# How a Small Binder Meets the Gp6-like Connector Protein

## The surface to be covered

What does a binder see when it approaches this target, the phage gp6-like head-tail connector protein from Acinetobacter? Mostly helices, with a mixture of greasy patches and charges. Tyr14 lies on one helix. Ala65, Pro66, Lys72, Met73, Asp76 and Asp77 follow along a second stretch, and Thr95, Arg98, Leu99, Pro102 and Tyr103 form a third.

Target sequence: MSDYNITLEKLKQYLSVVHSRDDQFIESLIQVAIEDVQNCIDRRFDDPTTWGNIALVDPSNNIPAPLEAAVKMVVDDLYHNRSTQFDKSLFDNKTFTRLFSPYRKMGV

The binder is a 74-residue miniprotein. Its helix 1 and helix 2, with the loop between them, cover this surface.

Starting design: DDDDDDADDDGEGGGARRRRRRRRRRLRRYRRIYLALKEVLEAWEKNGHFPGISRELLLEMMEDTEEEMAEVLQ

A model of the two together, with the target as the first chain:
Amino acid sequence: MSDYNITLEKLKQYLSVVHSRDDQFIESLIQVAIEDVQNCIDRRFDDPTTWGNIALVDPSNNIPAPLEAAVKMVVDDLYHNRSTQFDKSLFDNKTFTRLFSPYRKMGV
Amino acid sequence: DDDDDDADDDGEGGGARRRRRRRRRRLRRYRRIYLALKEVLEAWEKNGHFPGISRELLLEMMEDTEEEMAEVLQ
């Protein structure tokens, strides 16, 4: 199963990458970013028992637009700031925090 | 040209050129964030609301991103 509505093509468009030389690298970053966002919200897209009272993933396997944007921001940080940990700059970014915070599990 | 000045920097390796490239990369990143937020706002208005995210909050995040871009440009 492909990973939700987050495709290589979407990320390449977001990053403005027109060549294919980094395709595998970007795909690996997408997986890392999905994991990081899941850790931020303490919920798993593939485990409905973690969703609580929200429909985190829809029947078409799409995640909410704010979480998609959060994943794009993580991939962007990893792709362009490879020597700098994304958690130092991105975690302090109010936009990133505000995008995922409403989806956080209560108490975390 | 999202690779900044790396292709343009083949003739001069000075610190000023690298600082200008970093500034342009930061601007492009903030612009990408702004556009992503605009897409979220459009999804909010078109397909329905998201839990815990108001239209006002999205607009505030876009304003904050614009302020970051303005600080880089000064």

In this design, helix 1 sets Arg32, Ile33, Ala36, Leu37, Glu39 and Val40 against the target. The loop brings Phe50, Pro51 and Ile53, and helix 2 brings Leu57, Glu60, Met61 and Asp64. Everything said here about structure or binding is computed; none of it has been measured.

Each trial makes its substitutions in the template, meaning the best design so far. The starting design is the first template.

## The loop beside Ala65 and Pro66

Trial 1. The substitutions are phenylalanine 50 to tryptophan, glutamate 60 to aspartate and methionine 61 to isoleucine. In the template, Phe50 lies against the target's Ala65 and Pro66, Glu60 forms a salt bridge with Arg98, and Met61 touches Thr95 and Arg98. If we make all three, do we lose affinity?

Prediction: yes, affinity falls, and the template stays. Trp50 now meets Pro64 and Ala65 but not Pro66. Ile61 keeps its contacts and adds Leu99, while Asp60 hardly reaches Arg98, probably because its side chain is shorter. Pro51 loses Tyr103 and Ile53 loses Pro102. Which substitution costs most cannot be told.

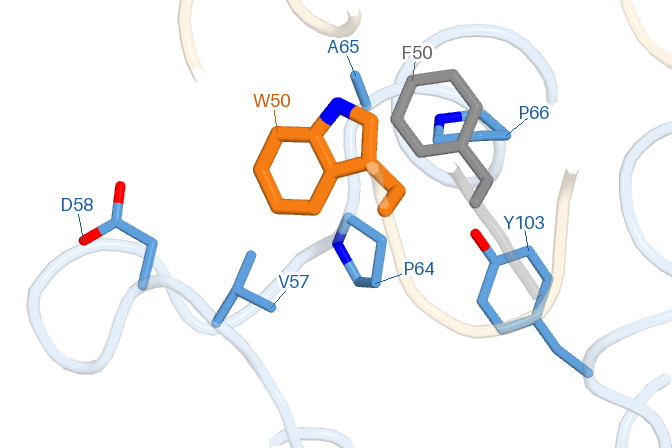
Phenylalanine 50 to tryptophan near the target's Pro64, Ala65, Pro66 and Tyr103, with the old side chain gray, the new one orange and the target's residues blue. The close-ups each come from a single predicted structure, whose polar contacts are dashed; the discussion ignores those that don't recur across predictions.

Trial 2. Take leucine 37 to methionine, on helix 1, with glycine 52 to alanine, in the loop. Leu37 touches the target's Thr95 and Leu99; Gly52 just grazes Pro102. Does this pair give the target a stronger partner than the template?

Prediction: no, a far weaker one, so the template stays. The model settles on no reliable placement for the binder, so there are no new contacts to read and nothing in them to explain the drop.

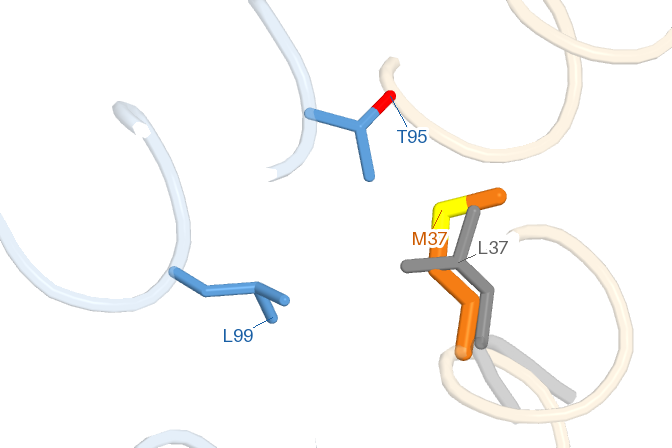
Leucine 37 to methionine, shown with the target's Thr95 and Leu99.

## Helix 1 beside Tyr14 and Met73

Trial 3. Now alanine 36 to leucine, on helix 1, and methionine 61 to leucine, on helix 2. Ala36 touches only Tyr14 of the target, and Met61 touches Thr95 and Arg98. If these were the only differences from the template, would binding remain the same?

Prediction: no, it would increase, and this design becomes the template. Leu36 reaches Tyr14, Ala69, Lys72 and Met73, and Leu61 meets Lys94 and Arg98. Ile53 gains Leu99, though Glu60 and Asp64 give up their salt bridges with Arg98. A likely reason is that the larger, greasy Leu36 covers more of the surface, but the two substitutions are not separated.

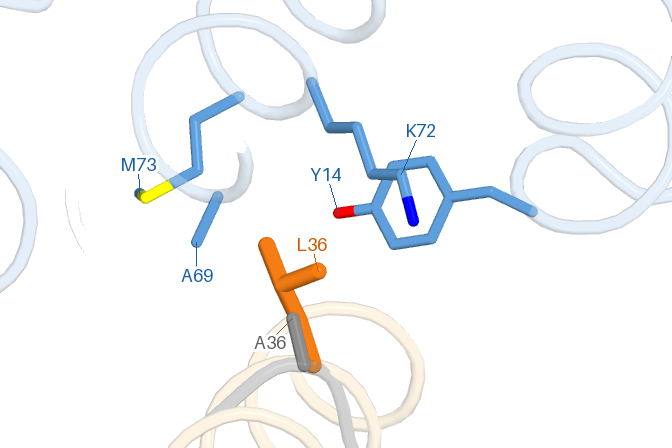
Alanine 36 to leucine beside the target's Tyr14, Ala69, Lys72 and Met73.

Trial 4. Here are leucine 36 to isoleucine, leucine 37 to alanine and phenylalanine 50 to tyrosine. Leu36 has the four contacts just described, Leu37 touches Thr95, and Phe50 touches Ala65 and Pro66. If we make these substitutions, do we lose affinity?

Prediction: yes, affinity falls a long way, and the template stays. Ile36 loses only Met73, and Tyr50 even adds Pro64 to its contacts. Ala37, however, touches nothing steadily, and Ile53 loses Leu99. Perhaps alanine is simply too small to reach Thr95.

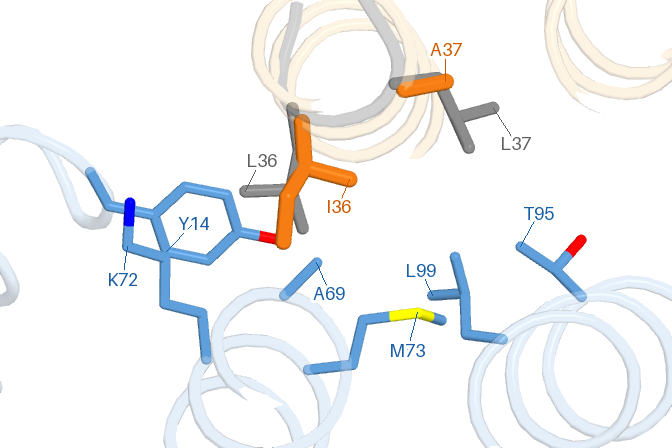
Leucine 36 to isoleucine and leucine 37 to alanine, with the target's Tyr14, Ala69, Lys72, Met73, Thr95 and Leu99.

Trial 5. Consider isoleucine 33 to arginine, leucine 37 to isoleucine and aspartate 64 to arginine. In the template Ile33 touches the target's Met73, Leu37 touches Thr95, and Asp64 forms a salt bridge with Lys94. Is the result a stronger partner than the template?

Prediction: no, a far weaker one, and the template is unchanged. Arg33 touches Met73 and Thr95, and Ile37 holds on to Thr95. Arg64 is the suspect: it sits close to the target's Arg98, and two positive charges repel.

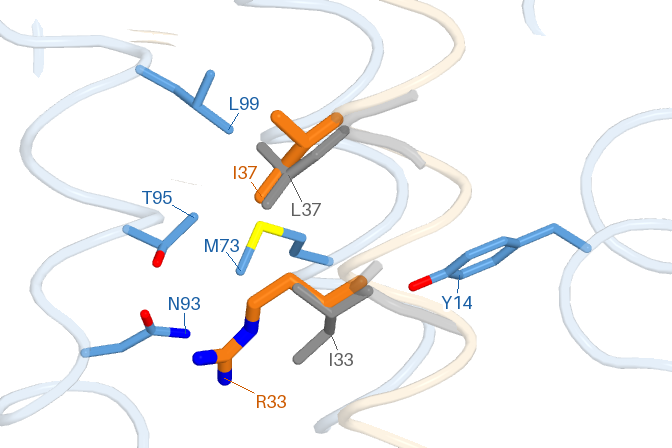
Isoleucine 33 to arginine and leucine 37 to isoleucine, with the target's Tyr14, Met73, Asn93, Thr95 and Leu99.

Trial 6. Next, arginine 32 to methionine and glutamate 60 to aspartate. Arg32 touches Tyr14 and Leu15 and forms a salt bridge with the target's Asp76; Glu60 pairs with Lys94. If these were the only differences, would binding remain the same?

Prediction: yes, about the same, so the template is kept. Met32 still touches Tyr14 and Asp76, but Asp60 has no steady contact. Leu36 loses Ala69 and Met73, while Glu39 gains a hydrogen bond to Tyr14. The binder's Arg28 now pairs with Asp76 and touches His80, which may make up for the charge lost at position 32.

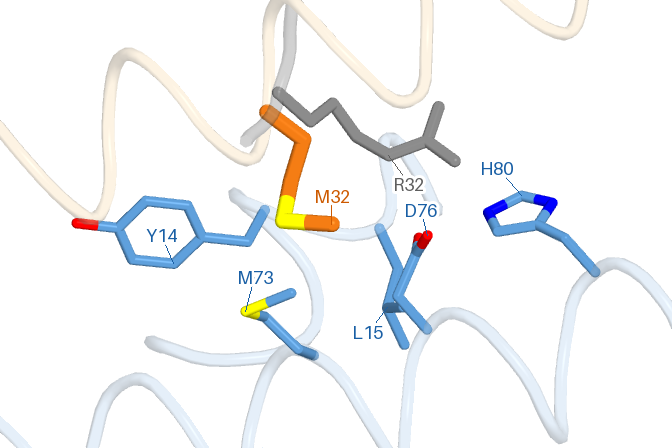
Arginine 32 to methionine near the target's Tyr14, Leu15, Met73, Asp76 and His80.

## The loop and its neighbours on both helices

Trial 7. We have phenylalanine 50 to leucine, leucine 57 to isoleucine and aspartate 64 to methionine. Phe50 covers Ala65 and Pro66, Leu57 touches Arg98, and Asp64 pairs with Lys94. If we make all three, do we lose affinity?

Prediction: yes, a great deal of it, and the template stays. Leu50 keeps only Pro66, Ile57 scarcely meets Arg98, and Ile53 loses Pro102. Met64 touches Phe91 and Lys94, but it has no charge to offer the lysine, which may be part of the cost.

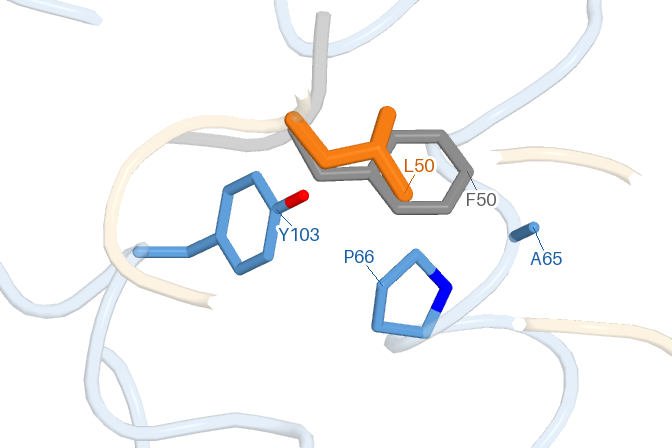
Phenylalanine 50 to leucine, with the target's Ala65, Pro66 and Tyr103.

Trial 8. Try leucine 37 to serine, alanine 43 to aspartate and leucine 61 to tyrosine. Leu37 touches Thr95, Ala43 lightly grazes Ala65, and Leu61 touches Lys94 and Arg98. Does the target gain a stronger partner than the template?

Prediction: no, a far weaker one, and the template holds. No trustworthy arrangement of the two chains emerges, so contacts cannot settle the matter. One plausible strain is the charge of Asp43, placed where greasy Ala65 offers it no partner.

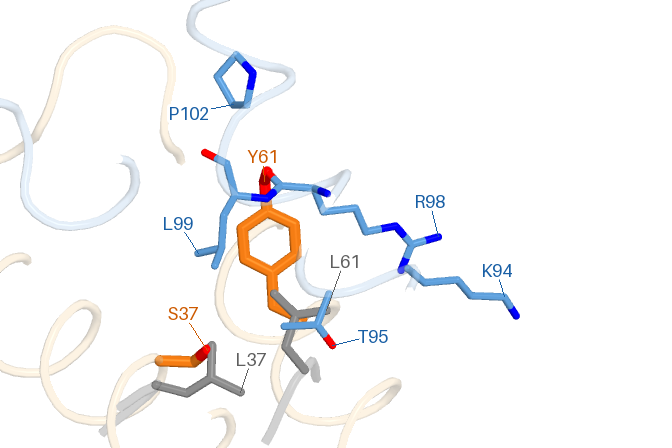
Leucine 61 to tyrosine and leucine 37 to serine, with the target's Lys94, Thr95, Arg98, Leu99 and Pro102.

Trial 9. Glutamate 39 to alanine comes with phenylalanine 50 to leucine. Glu39 forms a salt bridge with the target's Lys72, and Phe50 lies on Ala65 and Pro66. If nothing else differed from the template, would binding remain the same?

Prediction: no, it would decrease sharply, and the template stays. Neither new residue has a steady contact. Pro51 loses Tyr103 and Ile53 loses Leu99. Both new side chains are smaller, and that probably leaves this edge of the interface poorly held.

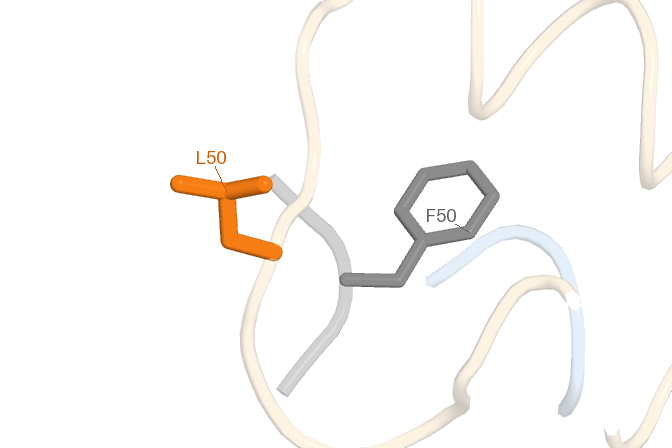
Phenylalanine 50 to leucine, with the old binder laid onto the new pose and no target residue close enough to be drawn.

Trial 10. The same region again: glutamate 39 to tryptophan, alanine 43 to methionine and phenylalanine 50 to tyrosine. The template has Glu39 paired with Lys72, Ala43 grazing Ala65, and Phe50 on Ala65 and Pro66. If we make these substitutions, do we lose affinity?

Prediction: no, we gain it, and this design is the new template. Trp39 gives up the salt bridge and lies against Ala65 and Glu68. Met43 now makes proper contact with Ala65, and Tyr50 adds Pro64 to its two neighbours. Larger side chains around Ala65 are the likely reason, though the three shares cannot be divided.

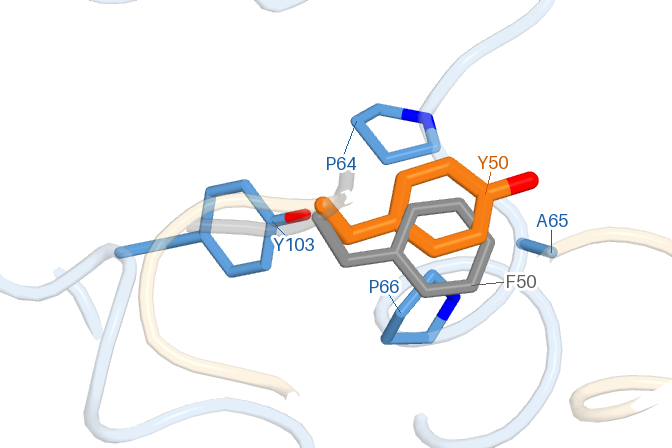
Phenylalanine 50 to tyrosine beside the target's Pro64, Ala65, Pro66 and Tyr103.

## Both helices and the loop together

Trial 11. Look at arginine 32 to asparagine, leucine 37 to valine and leucine 57 to lysine. Arg32 touches Tyr14 and Leu15 and pairs with Asp76, Leu37 touches Thr95, and Leu57 touches Arg98. Is this a stronger partner for the target than the template?

Prediction: no, a far weaker one, so the template stays. Asn32 keeps only Tyr14, Val37 hardly meets Thr95, and Lys57 has no steady contact. Arg28 picks up Asp76 and His80, and Ile33 adds Thr95, but Leu61 and Asp64 both lose Lys94. Lysine may fit badly at 57 because the nearby Arg98 is also positive.

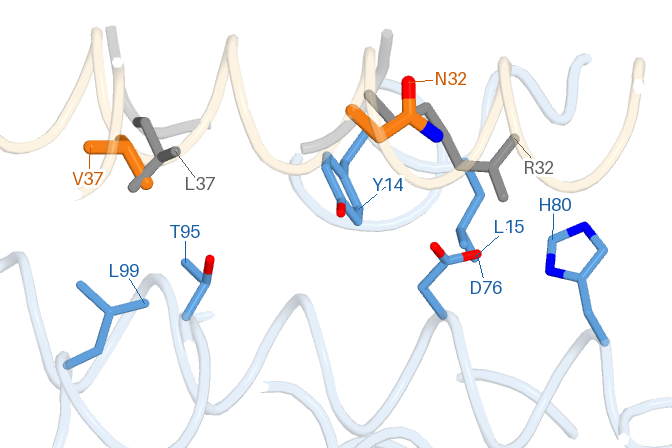
Arginine 32 to asparagine and leucine 37 to valine, with the target's Tyr14, Leu15, Asp76, His80, Thr95 and Leu99.

Trial 12. Now isoleucine 33 to methionine, leucine 36 to isoleucine and tyrosine 50 to alanine. Ile33 touches Met73, Leu36 touches Tyr14, Ala69, Lys72 and Met73, and Tyr50 touches Pro64, Ala65 and Pro66. With only these differences, would binding remain the same?

Prediction: no, it would decrease greatly, and the template is retained. Met33 adds Thr95, and Ile36 keeps all four contacts. Leu37 trades Thr95 for Met73 and Leu99. Ala50 keeps only Pro66, Met43 loses Ala65, and Pro51 replaces its packing on Tyr103 with a hydrogen bond from its backbone. The missing ring at position 50 is a reasonable suspect.

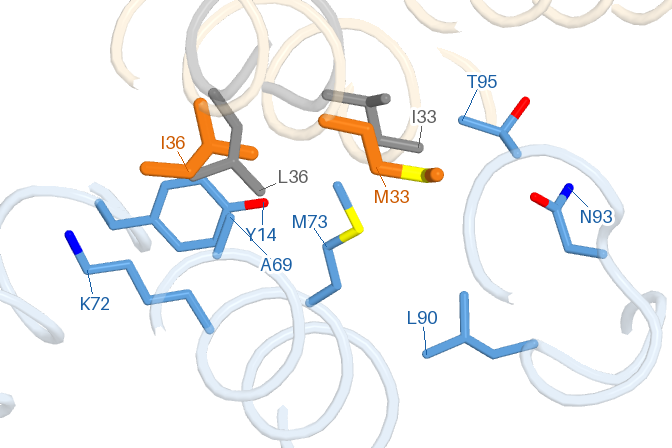
Leucine 36 to isoleucine and isoleucine 33 to methionine, with the target's Tyr14, Ala69, Lys72, Met73, Leu90, Asn93 and Thr95.

Trial 13. Histidine 49 to proline and isoleucine 53 to methionine alter the loop, and leucine 61 to methionine alters helix 2. His49 has no steady contact, Ile53 touches Pro66 and Pro102, and Leu61 touches Lys94, Thr95 and Arg98. If we make them, do we lose affinity?

Prediction: no, we gain it, and the template changes to this design. Pro49 still touches nothing. Met53 keeps Pro66 and exchanges Pro102 for Leu99; Met61 exchanges Lys94 for Leu99. Asp64 adds a salt bridge with Arg98. Two greasy methionines meeting at Leu99 may help, but no single substitution can claim the gain.

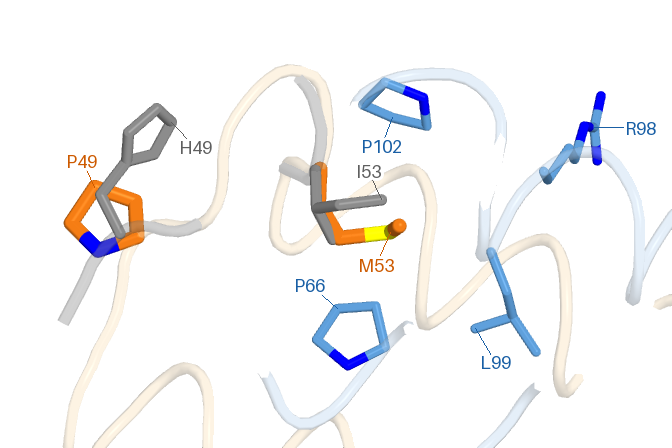
Isoleucine 53 to methionine and histidine 49 to proline, with the target's Pro66, Arg98, Leu99 and Pro102.

Trial 14. What of leucine 37 to threonine, tyrosine 50 to aspartate and methionine 53 to isoleucine? Leu37 touches Thr95, Tyr50 covers Pro64, Ala65 and Pro66, and Met53 touches Pro66 and Leu99. Does the target get a stronger partner than the template?

Prediction: no, a far weaker one, and the template stays. The model cannot place the binder with any certainty, so the new contacts are unknown. A charged aspartate is probably a poor substitute for a ring beside two prolines and an alanine.

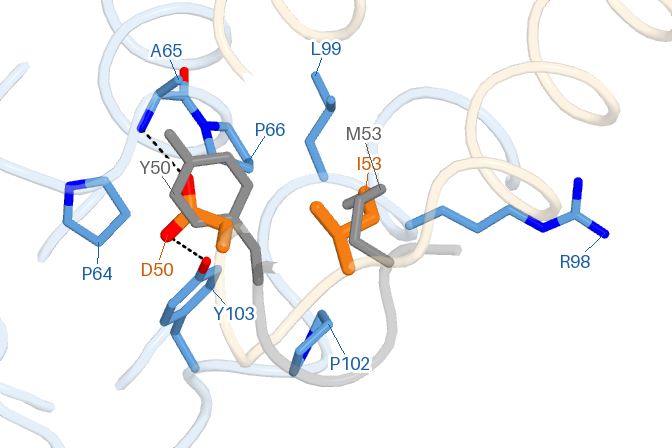
Tyrosine 50 to aspartate and methionine 53 to isoleucine, with the target's Pro64, Ala65, Pro66, Arg98, Leu99, Pro102 and Tyr103.

## The leading tail and the middle of helix 1

Trial 15. Aspartate 2 to glutamate and aspartate 10 to alanine both fall in the loose leading segment, where neither old residue steadily touches the target. If these were the only differences, would binding remain the same?

Prediction: yes, about the same, and the template is kept. The new residues touch nothing either, which fits the lack of effect.

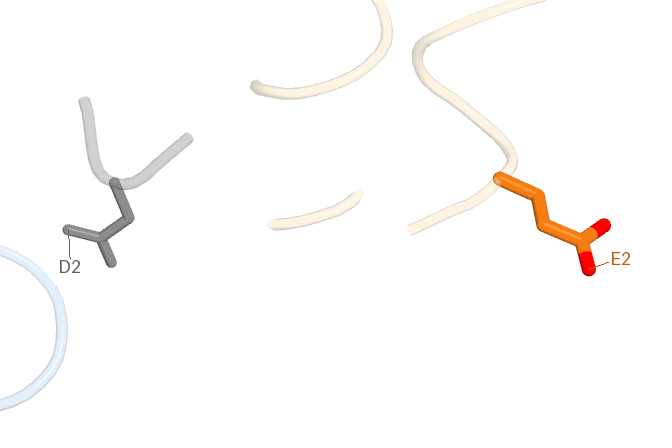
Aspartate 2 to glutamate, with the old binder laid onto the new pose and no target residue close enough to be drawn.

Trial 16. Take leucine 37 to isoleucine with leucine 57 to isoleucine. Leu37 touches Thr95 and Leu57 touches Arg98. If we make both, do we lose affinity?

Prediction: no, affinity is roughly kept, and the template stays. Ile37 still meets Thr95, as might be expected from a greasy side chain of the same size. Ile57 loses Arg98, apparently at little cost.

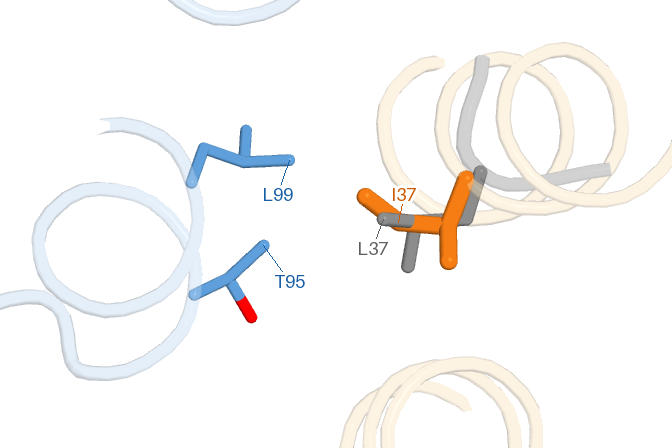
Leucine 37 to isoleucine, with the target's Thr95 and Leu99.

Trial 17. Then isoleucine 33 to leucine and leucine 37 to histidine, neighbours on helix 1. Ile33 touches Met73 and Leu37 touches Thr95. Do they make a stronger partner than the template?

Prediction: no, a far weaker one, and the template is unchanged. The whole binder shifts. Leu33 only skims Asn93 and His37 touches nothing steadily. Arg28 finds Asn81, Arg31 pairs with Asp76, and Arg32 moves from Tyr14 and Asp76 to Asp77; Leu36 loses Tyr14. Polar histidine may be a poor stand-in for leucine, though the pair is not separated.

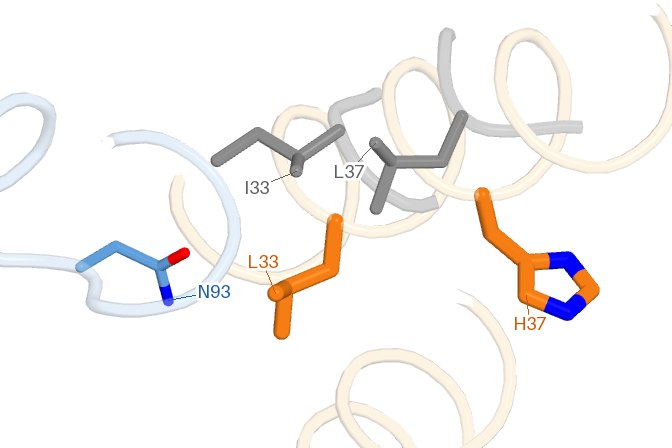
Isoleucine 33 to leucine and leucine 37 to histidine, with the old binder laid onto the new pose and the target's Asn93 drawn.

Trial 18. Leucine 36 to alanine is joined by tryptophan 39 to glutamate. Leu36 touches Tyr14, Ala69, Lys72 and Met73, and Trp39 lies on Ala65 and Glu68. If only these differed, would binding remain the same?

Prediction: no, it would decrease markedly, and the template stands. Ala36 keeps Tyr14 alone. Glu39 forms a salt bridge with Lys72, and Val40 gains Ala65. The contacts lost by the two smaller side chains probably outweigh that new charge pair.

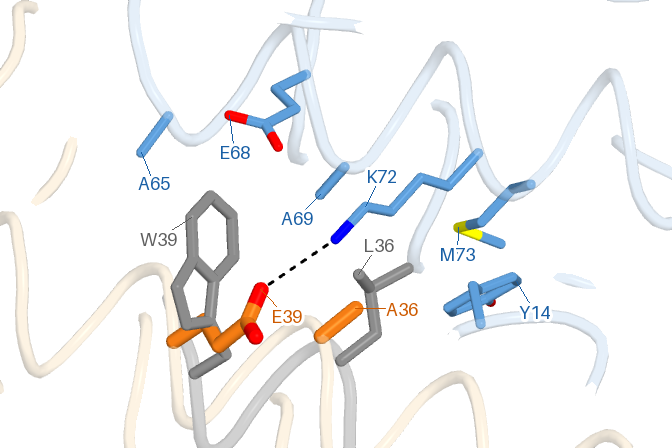
Leucine 36 to alanine and tryptophan 39 to glutamate, with the target's Tyr14, Ala65, Glu68, Ala69, Lys72 and Met73.

The best design overall is the one made in trial 13, predicted to bind far more strongly than the starting design. It differs from the start by Leu36, Trp39, Met43, Pro49, Tyr50 and Met53; position 61 is methionine once more.

Final design: DDDDDDADDDGEGGGARRRRRRRRRRLRRYRRIYLLLKWVLEMWEKNGPYPGMSRELLLEMMEDTEEEMAEVLQ

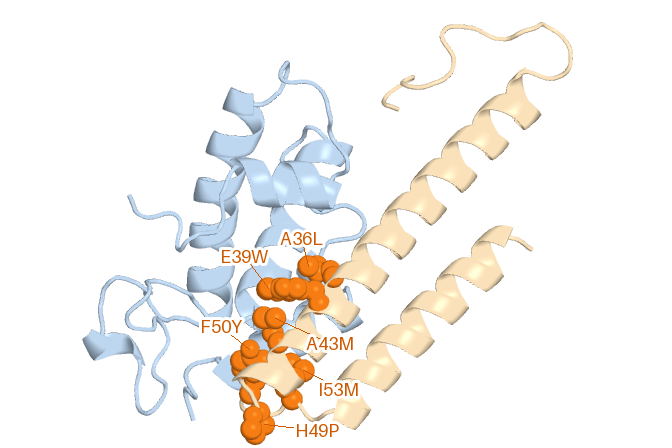
The whole final complex, with the target pale blue, the binder pale orange and the side chains that differ from the start as orange spheres.

## What this target wants from a binder

What do the predictions favor? On helix 1, they favor a large greasy residue at position 36, over Tyr14, Ala69, Lys72 and Met73. Leucine serves there; alanine covers less, and isoleucine appears only in losing combinations. Position 37, facing Thr95, accepts leucine or isoleucine. Methionine, alanine, serine, valine, threonine and histidine all accompany large losses, though never alone. Isoleucine 33 is best left in place, with the same caution.

Around Ala65 and Pro66, the predictions favor Trp39, Met43 and an aromatic residue at 50, tyrosine in the best design. Leucine, alanine and aspartate at 50 all come with large losses, always in company, so small or charged side chains look risky there.

Near Lys94 and Arg98, an acidic residue at 64 suits the positive charges, while arginine or methionine there accompanies large losses. Methionine at 53 and 61 reaches Leu99. Asp76 welcomes a positive partner, from Arg32 or possibly Arg28. The leading tail, where tested, matters little.